User: The target is a winged helix-turn-helix transcriptional regulator from Cohaesibacter: MSNVDKVMSALSKRVRRDVMRLLADGGEHRLFELMDKLDIPQSNMSRHLKKLKLAGLVQDERDGQSVRFRISSALGKKEVTFLKAVLALSENHSGGKE

The starting binder is this nanobody: EVQLLESGGGLVQPGGSLRLSCAASGRTSIISAMGWFRQAPGKGREFVATIGWSSGRTYYGDSVKGRFTISRDNSKNTAYLQMNSLRAEDTAVYYCAAPIIVLDQPDSPEGYDYWGQGTQVTVSS

Co-folded model of the target and the binder:
Amino acid sequence: MSNVDKVMSALSKRVRRDVMRLLADGGEHRLFELMDKLDIPQSNMSRHLKKLKLAGLVQDERDGQSVRFRISSALGKKEVTFLKAVLALSENHSGGKE
Amino acid sequence: EVQLLESGGGLVQPGGSLRLSCAASGRTSIISAMGWFRQAPGKGREFVATIGWSSGRTYYGDSVKGRFTISRDNSKNTAYLQMNSLRAEDTAVYYCAAPIIVLDQPDSPEGYDYWGQGTQVTVSS
């Protein structure tokens, strides 16, 4: 089980919440796909993904020579409920901006 | 605060086709996927299909694989369900649904946070 402080810290930054939104559909993404979608340099994205992984929110899967990232399938109901609330509360300036 | 509006239901003959649409409005960036469940008289809600917004990953219920195709248009916040080779057993109210998070298999209604009002599909000669 993830430490609550690690989860809170991991989700304290908008960029990491944006990563979680991209992964929230249960899909898998390679590092460069996440970099491209969020316009974030490789070193920054790697650091954010590491923090999300250490918090137990993200897992990676090796696919031969490449690594793909996904939302952790090991999240329990309480963690899912909390993550849903965080993403819903952090939603502002969505596609509804003119 | 997300609203889902289904359209495209109706009456069709066996072997025919219908295309359902589900348009999301409101705070649409918080949903991660969109899909359909259906409920026939005397049965529980059955998973039909879901598509992820970010990845485009699709999931299908066993009873509709090969006959139904789900797709999306992210610019319109809309998902589409193309239903081909329709059978009497496909008669149901079809509910659009959207989750905030998909962890693994999106085949349980409990994993969905927002629901449409439903649209009737009737397959009859």

Where do they meet?

Model: The nanobody's CDR loops converge on target Ala24, Asp25 and Gly26, while CDR1 and CDR3 also cover the target stretch from Val80 to Glu91. Numbering runs sequentially along each chain. All structures and binding effects here are computed, and only experiments could confirm them.

User: What happens with Ser32 to Ile and Gly111 to Ser in the binder?

Model: Predicted binding is greatly reduced. Ser32 in CDR1 hydrogen-bonds to the backbone of target Ala24. Isoleucine reaches target Arg21 but has no hydroxyl for that bond, which may explain the loss. Position 111 only grazes target Lys84 either way. The start remains the working design.

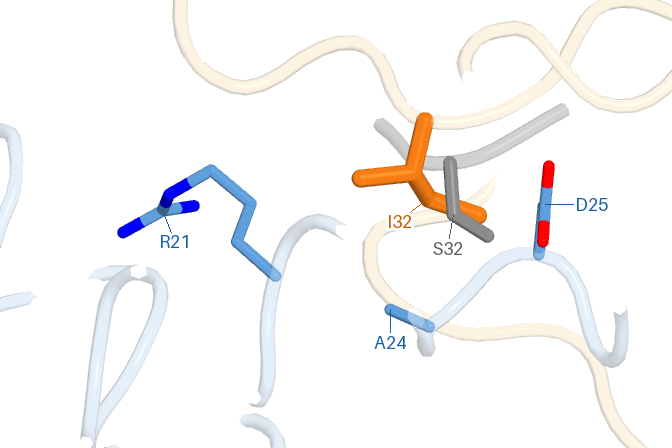
Ser32 to Ile, with the old side chain gray, the new one orange, and target Arg21, Ala24 and Asp25 blue. Dashes in these pictures mark polar contacts in a single prediction; the text follows the consensus of the predictions, so the two can differ.

User: And Ser32 to Tyr, Gly52 to Asp and Ser54 to Thr?

Model: This mutant comes out far behind in the prediction. The binder shifts, and Tyr32 bonds to the target backbone at Arg21 instead of Ala24. In CDR2, neither Asp52 nor Thr54 finds a steady partner, so Ser54's bonds to target Leu22, Asp25, His29 and Lys37 disappear.

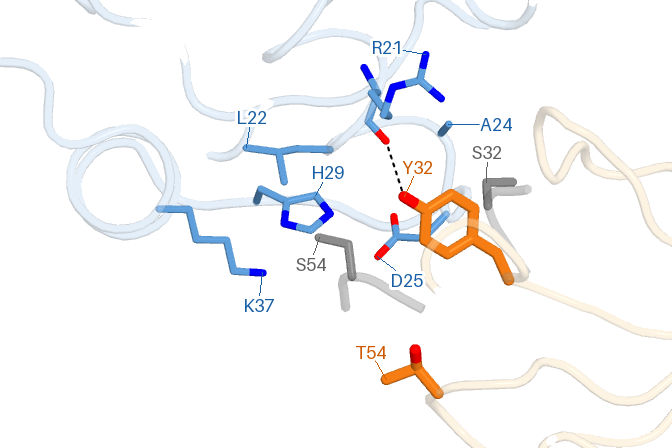
Ser32 to Tyr and Ser54 to Thr, near target Arg21, Ala24 and Lys37.

User: What about Ser54 to Tyr, Arg57 to Asp and Tyr59 to Glu?

Model: The modelled interaction gets much weaker. Tyr54 rests against target Leu22 and Asp25 without serine's side-chain bonds, Asp57 loses the bond to target Gly26, and Glu59 makes no lasting contact. Extra negative charge near target Asp25 may also hurt.

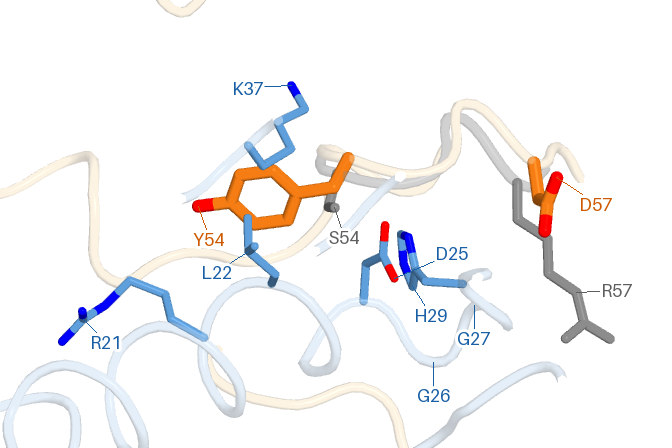
Ser54 to Tyr and Arg57 to Asp, near target Leu22, Asp25 and Gly26.

User: Ile30 to Phe, Ile100 to Val and Val102 to Tyr?

Model: The predicted effect is strongly negative. The original residues touch target Glu91, Lys84 and Asp25, respectively. The mutant cannot be placed reliably, so crowding by the new rings is only a guess.

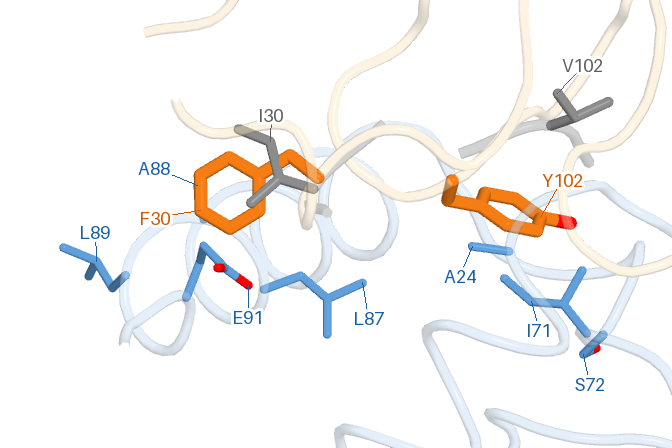
Val102 to Tyr and Ile30 to Phe, overlaid on the earlier pose near target Ala24, Ile71 and Glu91.

User: How about Gly52 to Thr, Ser54 to Arg and Ile100 to Arg?

Model: These edits are expected to reduce affinity sharply. Arg100 would put a positive charge where isoleucine lies against target Lys84, and Arg54 might not fit serine's niche, but there is no dependable pose to check either idea.

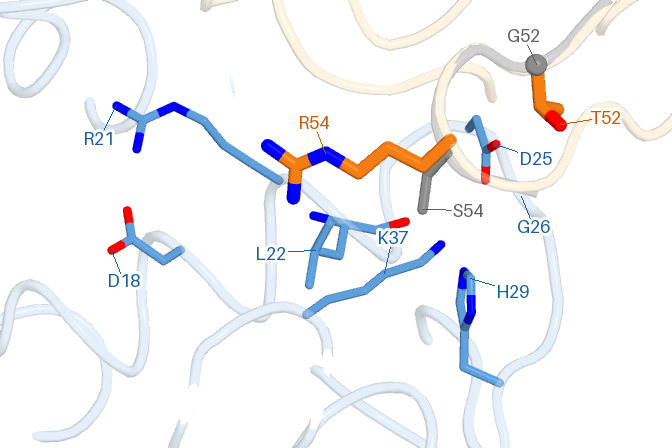
Ser54 to Arg and Gly52 to Thr, overlaid on the earlier pose near target Leu22, Asp25 and Lys37.

User: Gly56 to Asp with Asp113 to Ile?

Model: Predicted binding is much reduced. Isoleucine cannot keep Asp113's salt bridge to target Lys84, and Asp56 adds an acid where glycine brushes target Asp25. Either could matter, though the mutant's placement is uncertain.

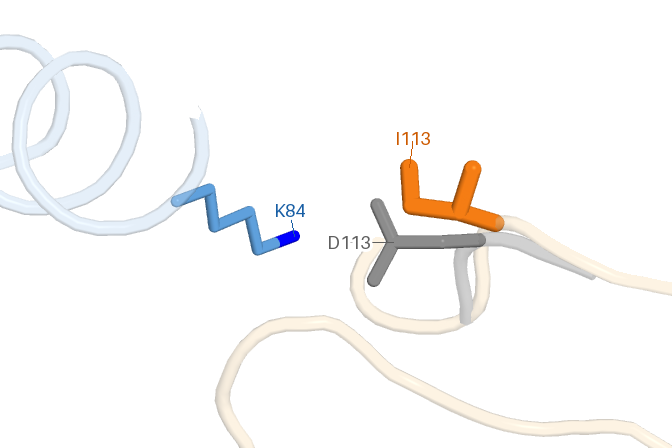
Asp113 to Ile, overlaid on the earlier pose beside target Lys84.

User: What do Ser54 to Pro and Val102 to Thr do?

Model: The modelled interaction gets weaker. Thr102 preserves valine's contacts, whereas Pro54, lacking both a hydroxyl and a backbone NH, loses serine's. CDR1 contacts with target Glu91 also go, and a new salt bridge from binder Asp104 to target Arg70 apparently cannot compensate.

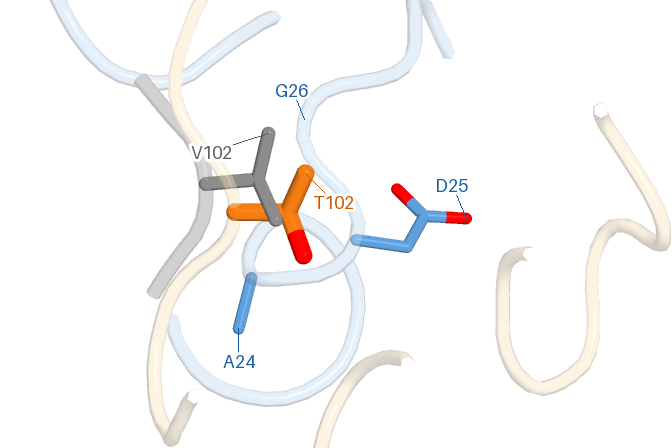
Val102 to Thr beside target Ala24, Asp25 and Gly26.

User: Ser29 to Phe with Val102 to Leu?

Model: Predicted binding is improved, and this becomes the working design. Phe29 replaces a hydrogen bond to target Glu91 with packing, while Leu102 keeps the backbone bonds to target Ala24 and Gly26. Binder Asp104 gains a salt bridge to target Arg70 as binder Leu103 loses its bond there. Added nonpolar surface may help, but neither edit is tested alone.

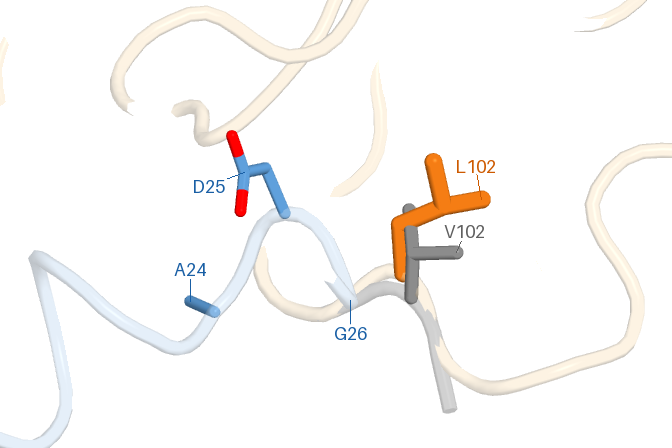
Val102 to Leu beside target Ala24, Asp25 and Gly26.

User: And Gly52 to Leu, Leu103 to Ser and Asp104 to Tyr?

Model: Predicted binding is essentially unchanged, so the edits are not kept. In CDR3, position 103 lets go of target Ile71, and 104 of target Arg70. Leu52 now leans on target Asp25 and binder Ile100 on target Leu87, perhaps offsetting those losses.

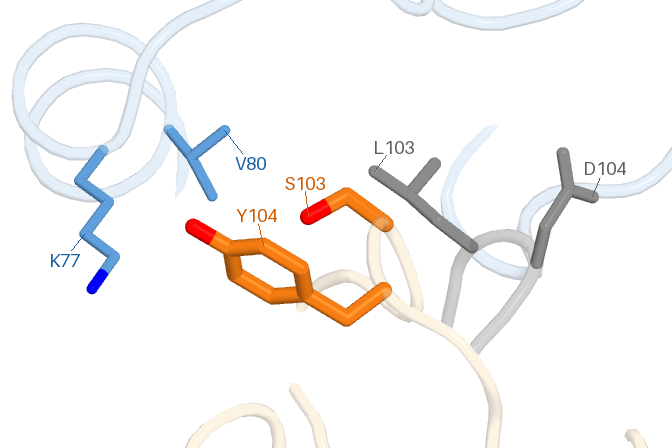
Asp104 to Tyr and Leu103 to Ser near target Lys77 and Val80, with the old binder overlaid on the new pose.

User: Trp53 to Arg, Ser54 to His and Gly111 to Val?

Model: This mutant comes out ahead in the prediction and is carried forward. His54 bonds to the target backbone at Arg21 rather than Leu22, while its own backbone still holds target Asp25 and Lys37. Val111 adds a backbone bond to target Lys84. Arg53, like tryptophan, only skims target Asp25, with no salt bridge. The new hydrogen bonds may share the credit.

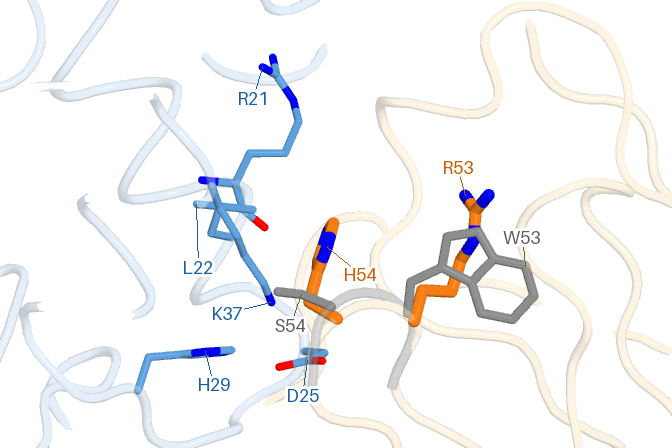
Ser54 to His and Trp53 to Arg, near target Arg21, Leu22 and Asp25.

User: What about Phe29 to Leu and Ser32 to Thr?

Model: The predicted effect is large and negative. In the working design, Phe29 spans target Arg21, Glu91 and Asn92, but leucine reaches only Glu91. Thr32 retains serine's contacts. That suggests the missing ring matters, although threonine's extra methyl could contribute.

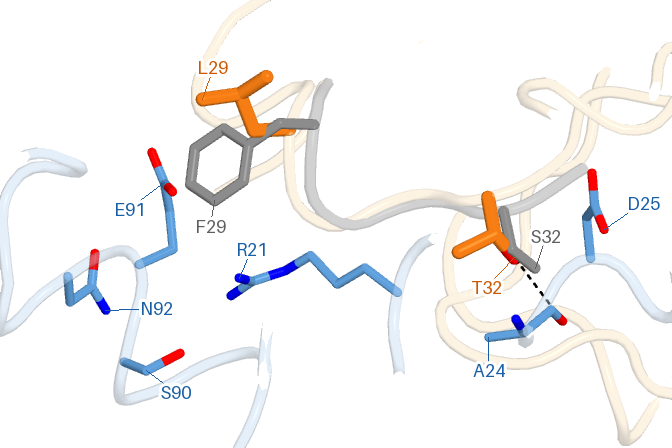
Ser32 to Thr and Phe29 to Leu, near target Arg21, Ala24 and Glu91.

User: Ser108 to Ala and Val111 to Ala?

Model: Predicted binding stays about level, and the working design stands. Position 108 has no stable contact in either form. Ala111 loses the backbone bond to target Lys84, suggesting that this bond adds little.

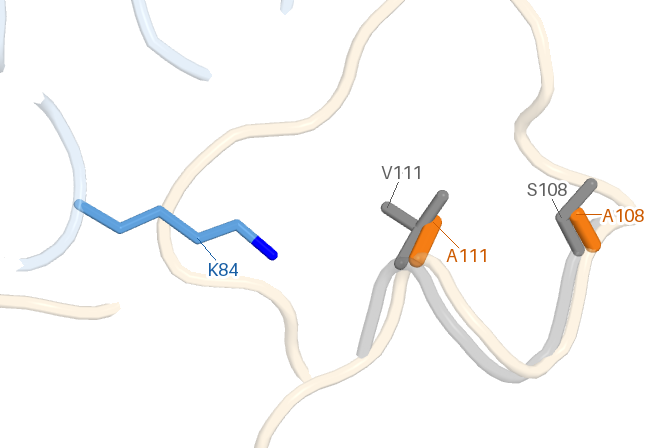
Val111 to Ala and Ser108 to Ala, with target Lys84.

User: How about Glu110 to Asp and Asp113 to His?

Model: The pair is expected to reduce affinity. Position 110 stays off the target, while His113 gives up the packing and salt bridge with target Lys84, and binder Val111 loses its bond there too. The broken charge pair is the likeliest cause.

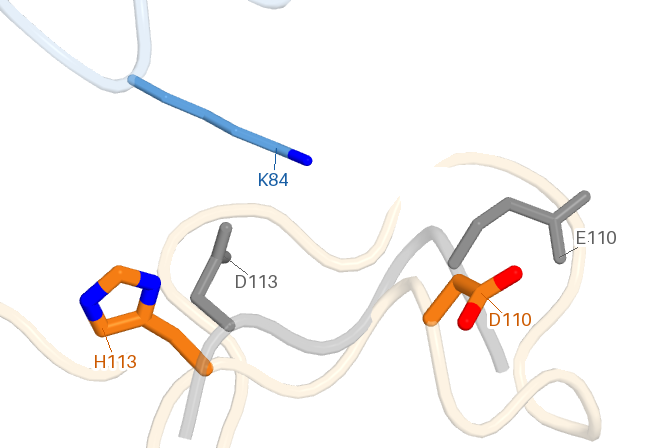
Asp113 to His and Glu110 to Asp, with target Lys84.

User: Gly52 to Asp with Leu102 to Ile?

Model: It falls far behind in the prediction. No trustworthy pose emerges, so explanations are tentative. Asp52 could repel target Asp25, or isoleucine could disturb position 102's backbone bond to target Ala24, although similarly branched valine and threonine both support that bond.

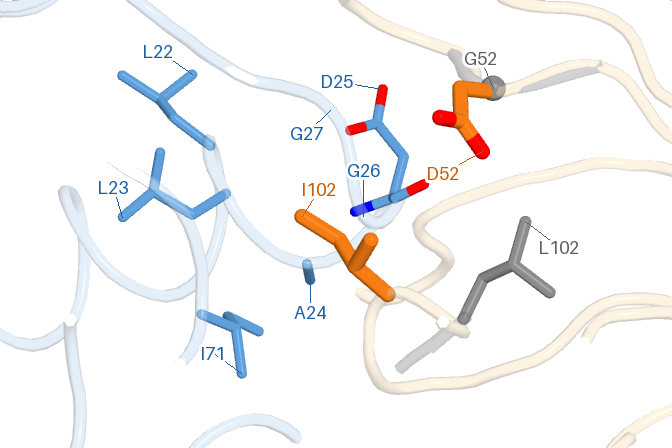
Leu102 to Ile and Gly52 to Asp, overlaid on the earlier pose near target Ala24, Asp25 and Ile71.

User: Phe29 to Leu, Ser32 to Ile and Asp113 to Glu?

Model: The modelled interaction gets far weaker. Glu113 maintains the salt bridge to target Lys84, which points toward CDR1. There Leu29 hardly reaches target Arg21 and Glu91, and Ile32 forfeits the hydrogen bond to target Ala24.

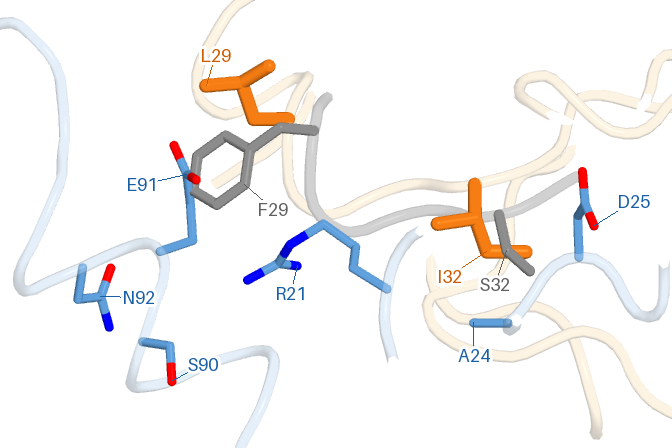
Ser32 to Ile and Phe29 to Leu, near target Arg21, Ala24 and Glu91.

User: What of Phe29 to Tyr, Ile101 to Val and Gln105 to Asn?

Model: The predicted effect is positive, making this the working design. Tyr29 keeps the ring's contacts. Val101 still sits on target Leu83 and Lys84 but trades target Leu87 for Val80, and Asn105, like glutamine, has no steady partner. Binder Arg57 regains its bond to target Gly26. These small shifts do not single out a cause.

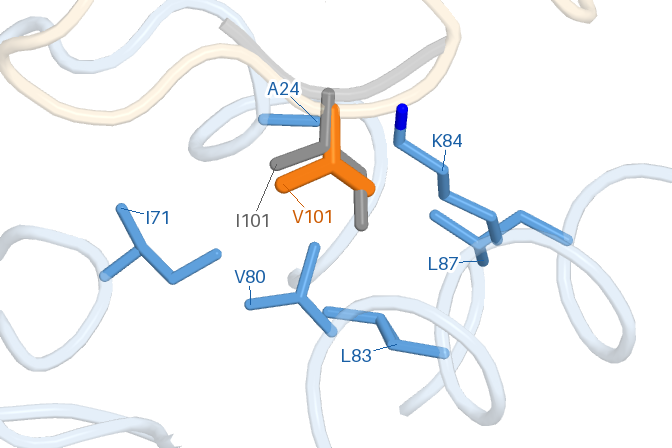
Ile101 to Val among target Val80, Leu83, Lys84 and Leu87.

User: Ile30 to Tyr, Ser32 to Tyr and Ser55 to Tyr?

Model: Predicted binding is sharply reduced. Tyr30 still touches target Ala88, but Tyr32 loses the bond to target Ala24, and Tyr55 leaves target Asp25 for His29, Glu33 and Lys37. The new contacts seem a poor exchange for the serines' close hydrogen bonds.

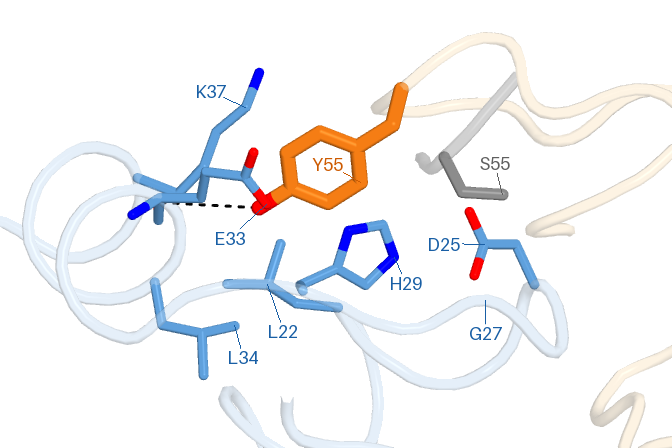
Ser55 to Tyr near target Asp25, His29, Glu33 and Lys37.

User: And Tyr29 to Ser, Arg53 to Trp and Leu102 to Ala?

Model: These are expected to reduce affinity greatly. Ser29 loses the ring's packing, and Ala102 loses both the contact with target Asp25 and the backbone bond to target Gly26. Trp53 gains a backbone bond to target Asp25, apparently too little to make up for the smaller side chains.

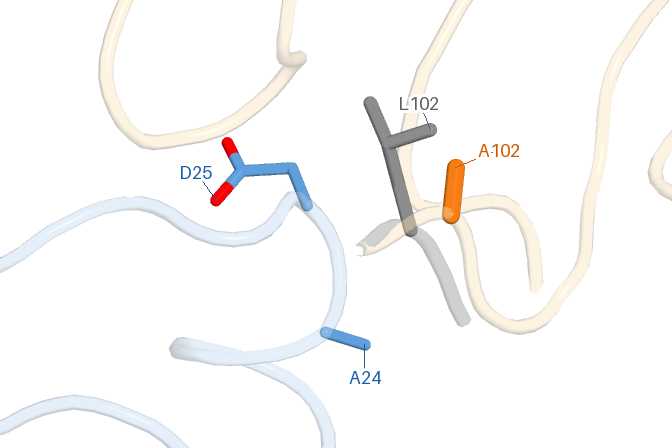
Leu102 to Ala beside target Ala24 and Asp25.

User: Which design is best overall?

Model: The working design, far ahead of the start in the prediction and with a confidently modelled interface: EVQLLESGGGLVQPGGSLRLSCAASGRTYIISAMGWFRQAPGKGREFVATIGRHSGRTYYGDSVKGRFTISRDNSKNTAYLQMNSLRAEDTAVYYCAAPIVLLDNPDSPEVYDYWGQGTQVTVSS

Its net edits are Ser29 to Tyr, Trp53 to Arg, Ser54 to His, Ile101 to Val, Val102 to Leu, Gln105 to Asn and Gly111 to Val.

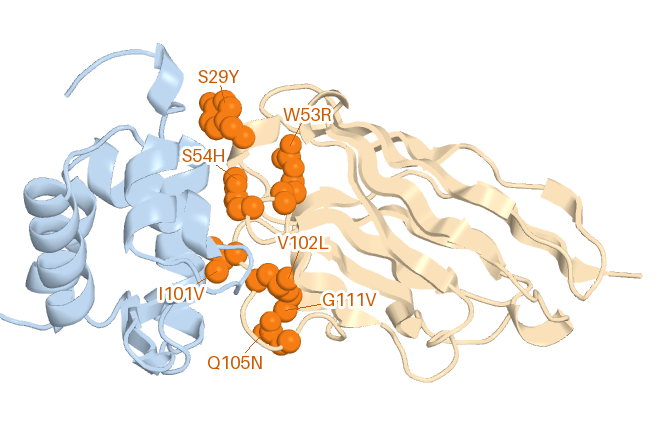
The final complex, with the target pale blue, the binder pale orange and the changed side chains as orange spheres.

User: What does this target want from a binder?

Model: The predictions favor hydrogen bonds around target Ala24 to Gly26, supplied by binder Ser32, Ser55 and Arg57 and the backbones of His54 and Leu102. They also favor an aromatic ring at binder position 29 across target Arg21, Glu91 and Asn92, aliphatic residues at 100 and 101 against the target helix, and an acid at 113 facing target Lys84.

They disfavor mutants that enlarge binder Ser32, remove the ring at 29, shrink 102 to alanine or add acids to CDR2 near target Asp25. Because every mutant combines edits, each preference remains an inference.